The target is an RHS Repeat family protein from the Terrabacteria group, possibly a single domain of it. Its site consists mostly of loops, mixing charged and hydrophobic side chains, with helices alongside.

Target sequence: MSDVFISYSRKDKAFVERLHQALKQQNRETWVDWEDIPLSADWWQEIERGIEGTNTFVFVISPDSVASEVCDREINHAVKHNKRLVPIVYREGFKQTHPALAKHNWIFLRETDEFDRGFANLPRQLATARLSMAR

Starting nanobody: QVQLQESGGGLVQAGGSLRLSCAASGRTDGIAPMGWFRQAPGTEREFVAAIFVSGGSTYYADSVKGRFTISIDKAKNTVYLQMNSLKPEDTAVYYCAALAYEDDDDLAMYWGQGTQVTVSS

Nobody has measured binding here: all structures and outcomes are computed predictions. Numbering is sequential along each chain. Swaps are always made in the binder, on the best design so far, called the parent sequence.

Problem: Gly35 and Ser54 graze the target's Leu39 and Trp34, respectively. What happens with leucine in place of Gly35 and arginine in place of Ser54?

Solution: Predicted binding is far weaker. No reliable pose emerges, so the cause is unclear.

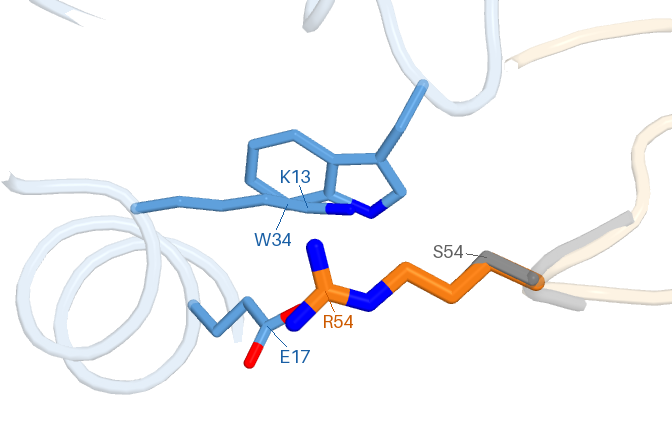
Arginine in place of Ser54, overlaid on the parent pose near target Lys13, Glu17 and Trp34, with the old side chain gray, the new orange and the target blue. In every panel, a dashed line is a polar contact in that particular model; the discussion ignores those that don't recur across predictions.

Problem: Ala32 in CDR1 brushes target Asp33, Trp34 and Ile37, while Leu107 in CDR3 holds target Trp43 through packing and a backbone hydrogen bond. What about leucine in place of Ala32 and tyrosine in place of Leu107?

Solution: This design outperforms in silico and becomes the parent sequence. Leu32 settles against the residues alanine only brushed. Tyr107 keeps the Trp43 contacts, reaches target Ile37 and Ile47, and hydrogen-bonds to Asp33. Fuller packing and the new bond probably help, though neither swap is isolated.

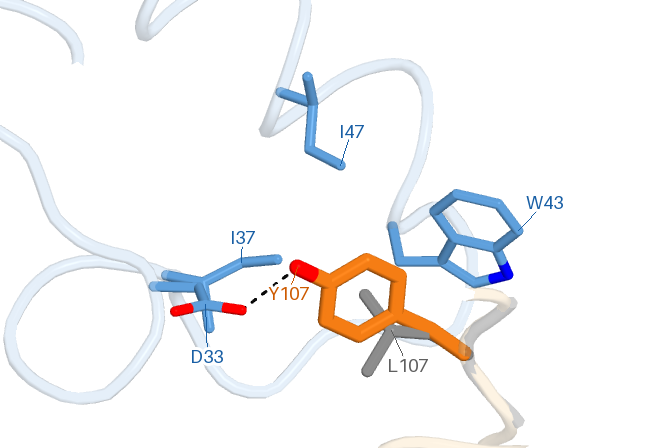
Tyrosine in place of Leu107, beside target Asp33, Ile37, Trp43 and Ile47.

Problem: Phe52 in CDR2 lies along target Trp34 to Ile37, and Leu99 in CDR3 meets Ile37 and Trp43. How do lysine in place of Phe52 and valine in place of Leu99 fare?

Solution: They are predicted to impair binding. Lys52 contacts only target Glu35, Val99 shifts to Leu39, and binder Tyr59 loses its hydrogen bond. Uncovering the hydrophobic Ile37 may be the cost.

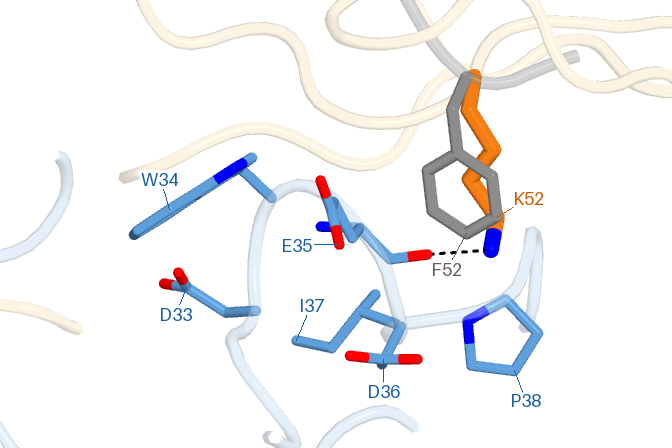
Lysine in place of Phe52, along target Asp33 to Pro38.

Problem: Leu32 covers target Asp33, Trp34 and Ile37; Tyr101 in CDR3 rests on target Arg10 and hydrogen-bonds to Tyr8 and Asp33. What follows from valine in place of Leu32 and phenylalanine in place of Tyr101?

Solution: Predicted binding is weaker. Val32 retains only Trp34, and Phe101 only Arg10, suggesting that shorter reach, the missing hydroxyl or both are responsible.

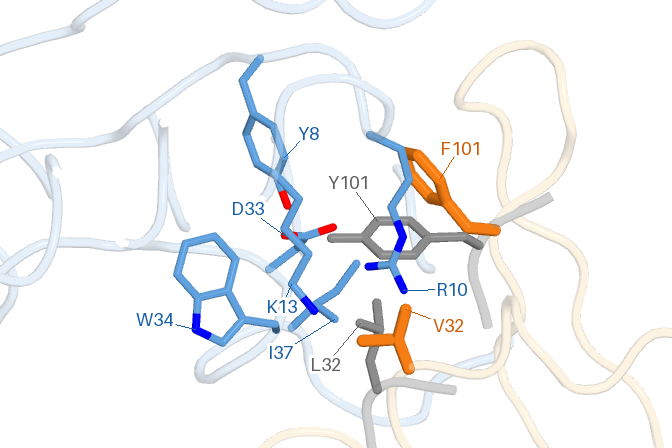
Valine in place of Leu32 and phenylalanine in place of Tyr101, near target Arg10, Asp33 and Trp34.

Problem: Tyr107 spans target Asp33, Ile37, Trp43 and Ile47, while Met109 in CDR3 lies against Leu39, Ser40 and Ala41. What if we put leucine in place of Tyr107 and glutamine in place of Met109?

Solution: The design greatly underperforms in silico and cannot be placed confidently. Leucine was compatible with the starting pose, so suspicion falls partly on polar glutamine beside Leu39.

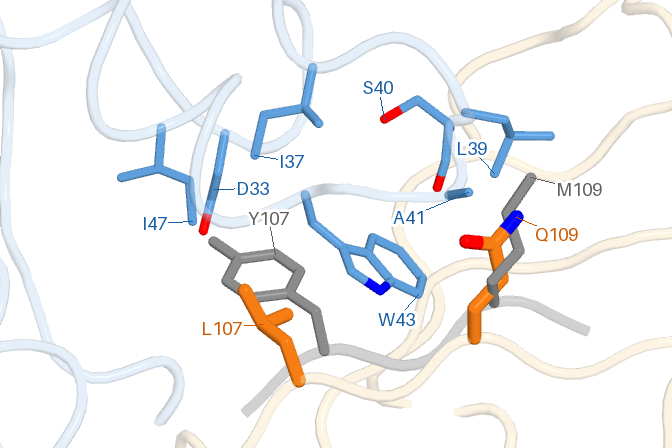
Leucine in place of Tyr107 and glutamine in place of Met109, near target Leu39 and Trp43.

Problem: Asp103 in CDR3 forms a salt bridge with target Arg10, and Tyr107 hydrogen-bonds to target Asp33. What do you expect from glycine in place of Asp103 and phenylalanine in place of Tyr107?

Solution: The pair is predicted to be strongly deleterious. Both interactions vanish, and Phe107 loses target Ile37 and Ile47. Those polar links may help position the loop.

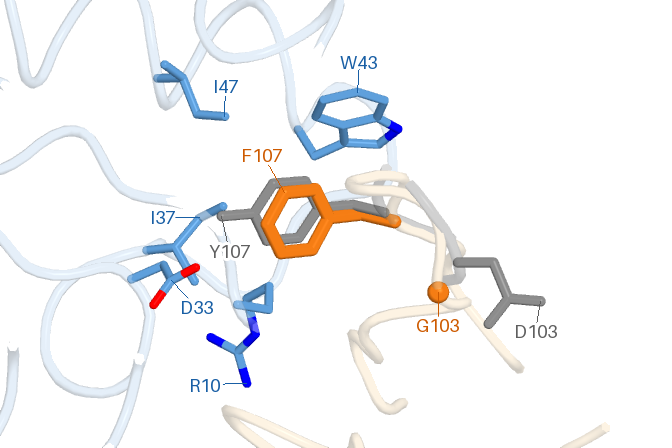
Glycine in place of Asp103 and phenylalanine in place of Tyr107, near target Arg10, Asp33 and Trp43.

Problem: In CDR3, Asp106 leans on target Trp43, and Met109 on Leu39 to Ala41. What comes of serine in place of Asp106 and alanine in place of Met109?

Solution: Predicted binding is much weaker, with no dependable pose. Alanine is plausibly too short to replace methionine's packing, although serine may contribute.

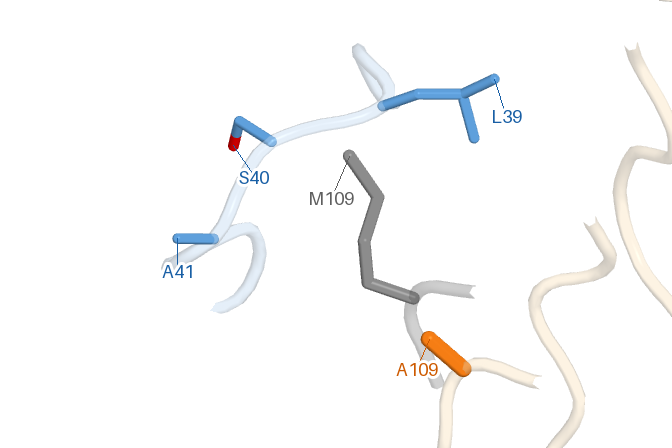
Alanine in place of Met109, beside target Leu39, Ser40 and Ala41.

Problem: Ala98 in CDR3 scarcely reaches target Leu39, while Asp103 pairs with Arg10. How about proline in place of Ala98 and asparagine in place of Asp103?

Solution: These swaps are predicted to impair binding severely. The pose is uncertain, but proline could distort the loop's base, and asparagine lacks the charge for a salt bridge.

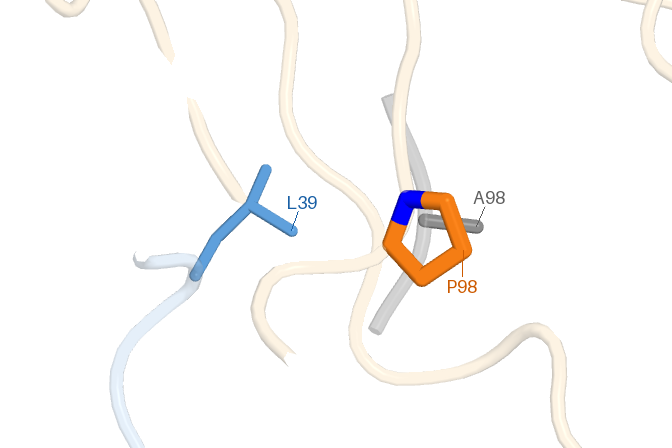
Proline in place of Ala98, overlaid on the parent pose beside target Leu39.

Problem: Tyr59 in CDR2 hydrogen-bonds to the backbone of target Leu39, a residue that Ala97 in CDR3 also touches. What happens with tryptophan in place of Tyr59 and valine in place of Ala97?

Solution: In silico, the design underperforms by a wide margin. Val97 still meets Leu39, but Trp59 trades the hydrogen bond for contact with target Pro38, probably a poor exchange.

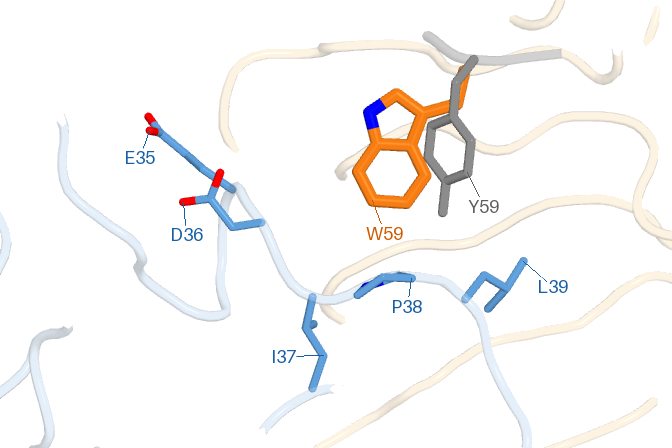
Tryptophan in place of Tyr59, near target Pro38 and Leu39.

Problem: Return to Tyr107, against target Asp33 and Trp43, and Met109, against Leu39. What of leucine in place of Tyr107 with glutamate in place of Met109?

Solution: Far weaker binding is predicted, and no credible pose appears. Glutamine, alanine and glutamate all point to a need for hydrophobic bulk at 109, though each comes with another swap.

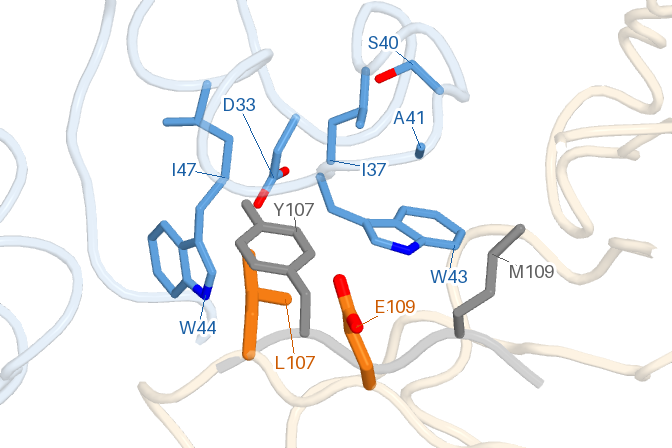
Leucine in place of Tyr107 and glutamate in place of Met109, near target Ser40, Ala41 and Trp43.

Problem: Ala50 in CDR2 and Ala97 both touch target Leu39. How do valine in place of Ala50 and lysine in place of Ala97 fare?

Solution: They are predicted to be highly deleterious, leaving the pose unresolved. Larger side chains may crowd Leu39, and lysine could bury an unpaired charge.

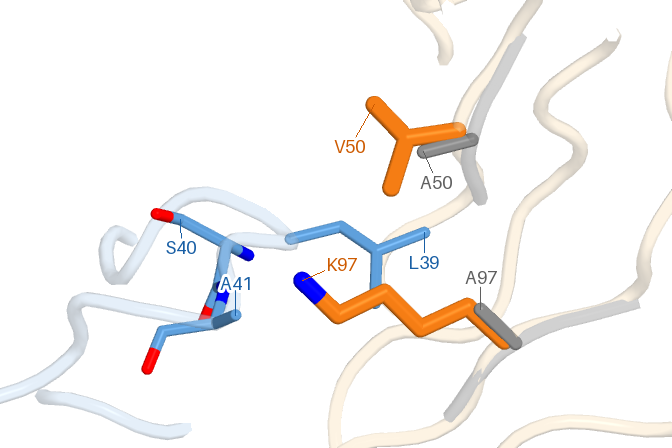
Valine in place of Ala50 and lysine in place of Ala97, overlaid on the parent pose near target Leu39.

Problem: Tyr101 and Tyr107 both hydrogen-bond to target Asp33. What if we put isoleucine in place of Tyr101 and tryptophan in place of Tyr107?

Solution: The design heavily underperforms in silico. Without a trustworthy pose, we can only suspect the lost hydroxyls or tryptophan's bulk.

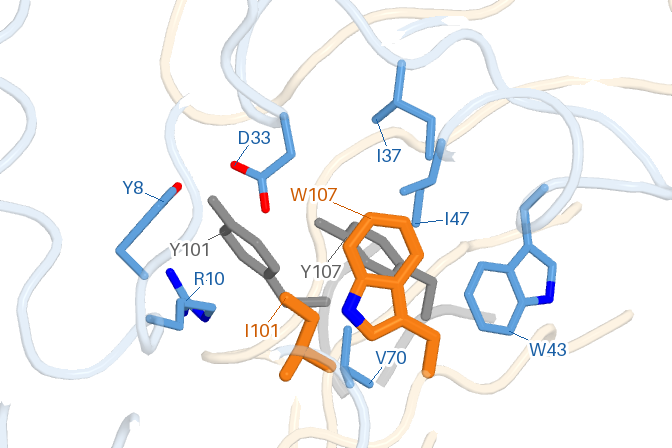
Isoleucine in place of Tyr101 and tryptophan in place of Tyr107, near target Arg10, Asp33 and Trp43.

Problem: Phe52 lines target Trp34 to Ile37, and Tyr101 engages Tyr8, Arg10 and Asp33. What follows from tyrosine in place of Phe52 and arginine in place of Tyr101?

Solution: Predicted binding is far stronger, and this becomes the parent sequence. Tyr52 hydrogen-bonds to the backbone of Ile37. Arg101 forms a salt bridge with Asp33 and hydrogen bonds with Tyr8 and Arg10. Elsewhere, binder Asp29 pairs with target Arg10 and binder Asp103 bonds to target Lys11, while Tyr107 loses its backbone bond to Trp43. The richer polar network likely explains the gain, which belongs to the swaps jointly.

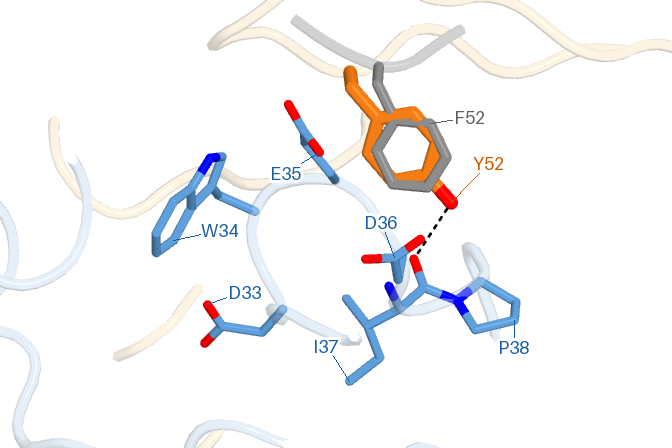
Tyrosine in place of Phe52, along target Asp33 to Pro38.

Problem: Gly30 in CDR1 skims target Arg10, and Arg101 pairs with Asp33. What do you expect from glutamate in place of Gly30 and methionine in place of Arg101?

Solution: The swaps are predicted to impair binding greatly. Glu30 gains a salt bridge to Arg10, but binder Asp29 loses its own. Met101 merely rests on Arg10, suggesting that packing cannot replace polar bonds here.

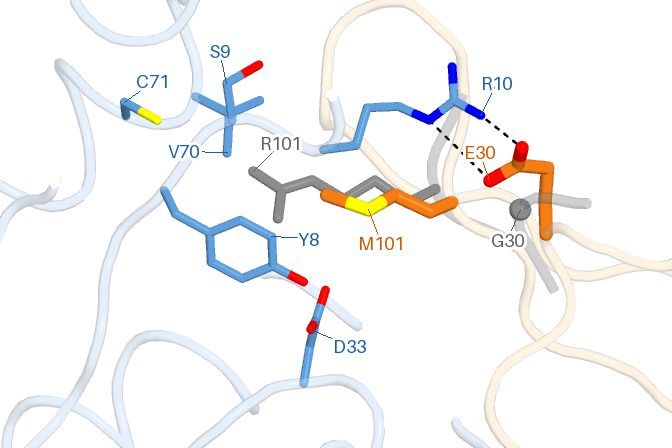
Glutamate in place of Gly30 and methionine in place of Arg101, near target Tyr8, Arg10 and Asp33.

Problem: Tyr52 follows target Glu35 to Ile37, and Leu99 meets Ile37 and Trp43. How about threonine in place of Tyr52 and lysine in place of Leu99?

Solution: Much weaker binding is predicted. Lys99 keeps the packing and adds bonds to the backbone of target Pro38 and Ser40, but Thr52 reaches only Glu35, and binder Tyr59 loses its bond. Removing the ring or burying a charge may outweigh the additions.

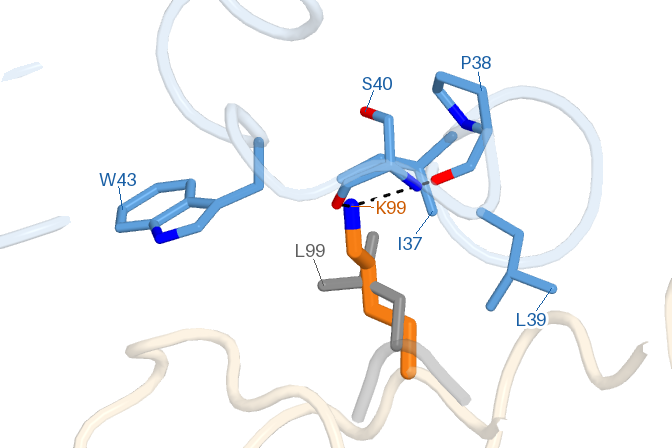
Lysine in place of Leu99, near target Ile37, Pro38, Ser40 and Trp43.

Problem: Ser54 in CDR2 now rests on target Trp34, and Asp106 on Trp43 and Val70. What comes of histidine in place of Ser54 and leucine in place of Asp106?

Solution: The pair is predicted to be roughly neutral, so the parent sequence stays. Both positions keep their partners, which suggests some tolerance for different chemistry.

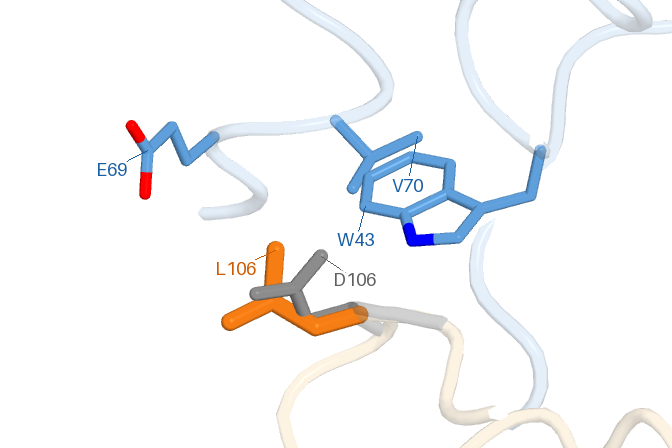
Leucine in place of Asp106, near target Trp43, Glu69 and Val70.

The best design carries Leu32, Tyr52, Arg101 and Tyr107. It far outperforms the start in silico, with a confidently predicted interface.

Final sequence: QVQLQESGGGLVQAGGSLRLSCAASGRTDGILPMGWFRQAPGTEREFVAAIYVSGGSTYYADSVKGRFTISIDKAKNTVYLQMNSLKPEDTAVYYCAALAREDDDDYAMYWGQGTQVTVSS

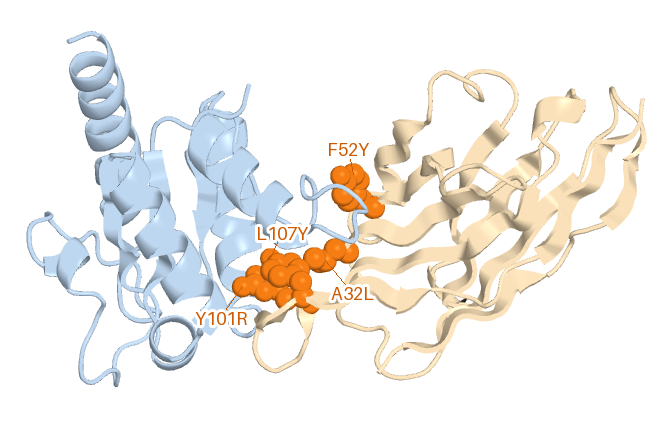
The final complex, target pale blue and binder pale orange, with side chains that differ from the start as orange spheres.

What, then, does this target want? Because swaps come in pairs, individual preferences remain inferences. The predictions favor a hydrophobic cradle for target Leu39, built from binder Pro33, Phe37, small Ala50 and Ala97, and long Met109, with binder Leu32 and Leu99 covering target Ile37. They favor tyrosines at 52 and 59 to bond with the target's backbone. Target Asp33 is best served by Arg101 and Tyr107, the latter also covering Trp43, and target Arg10 by acidic residues at 29 and 103.

Binder positions 54 and 106 appear more forgiving. Elsewhere, the predictions argue against crowding or charging the cradle, shortening the side chains that pack, putting proline at 98, and removing the polar groups that hold target Asp33 and Arg10.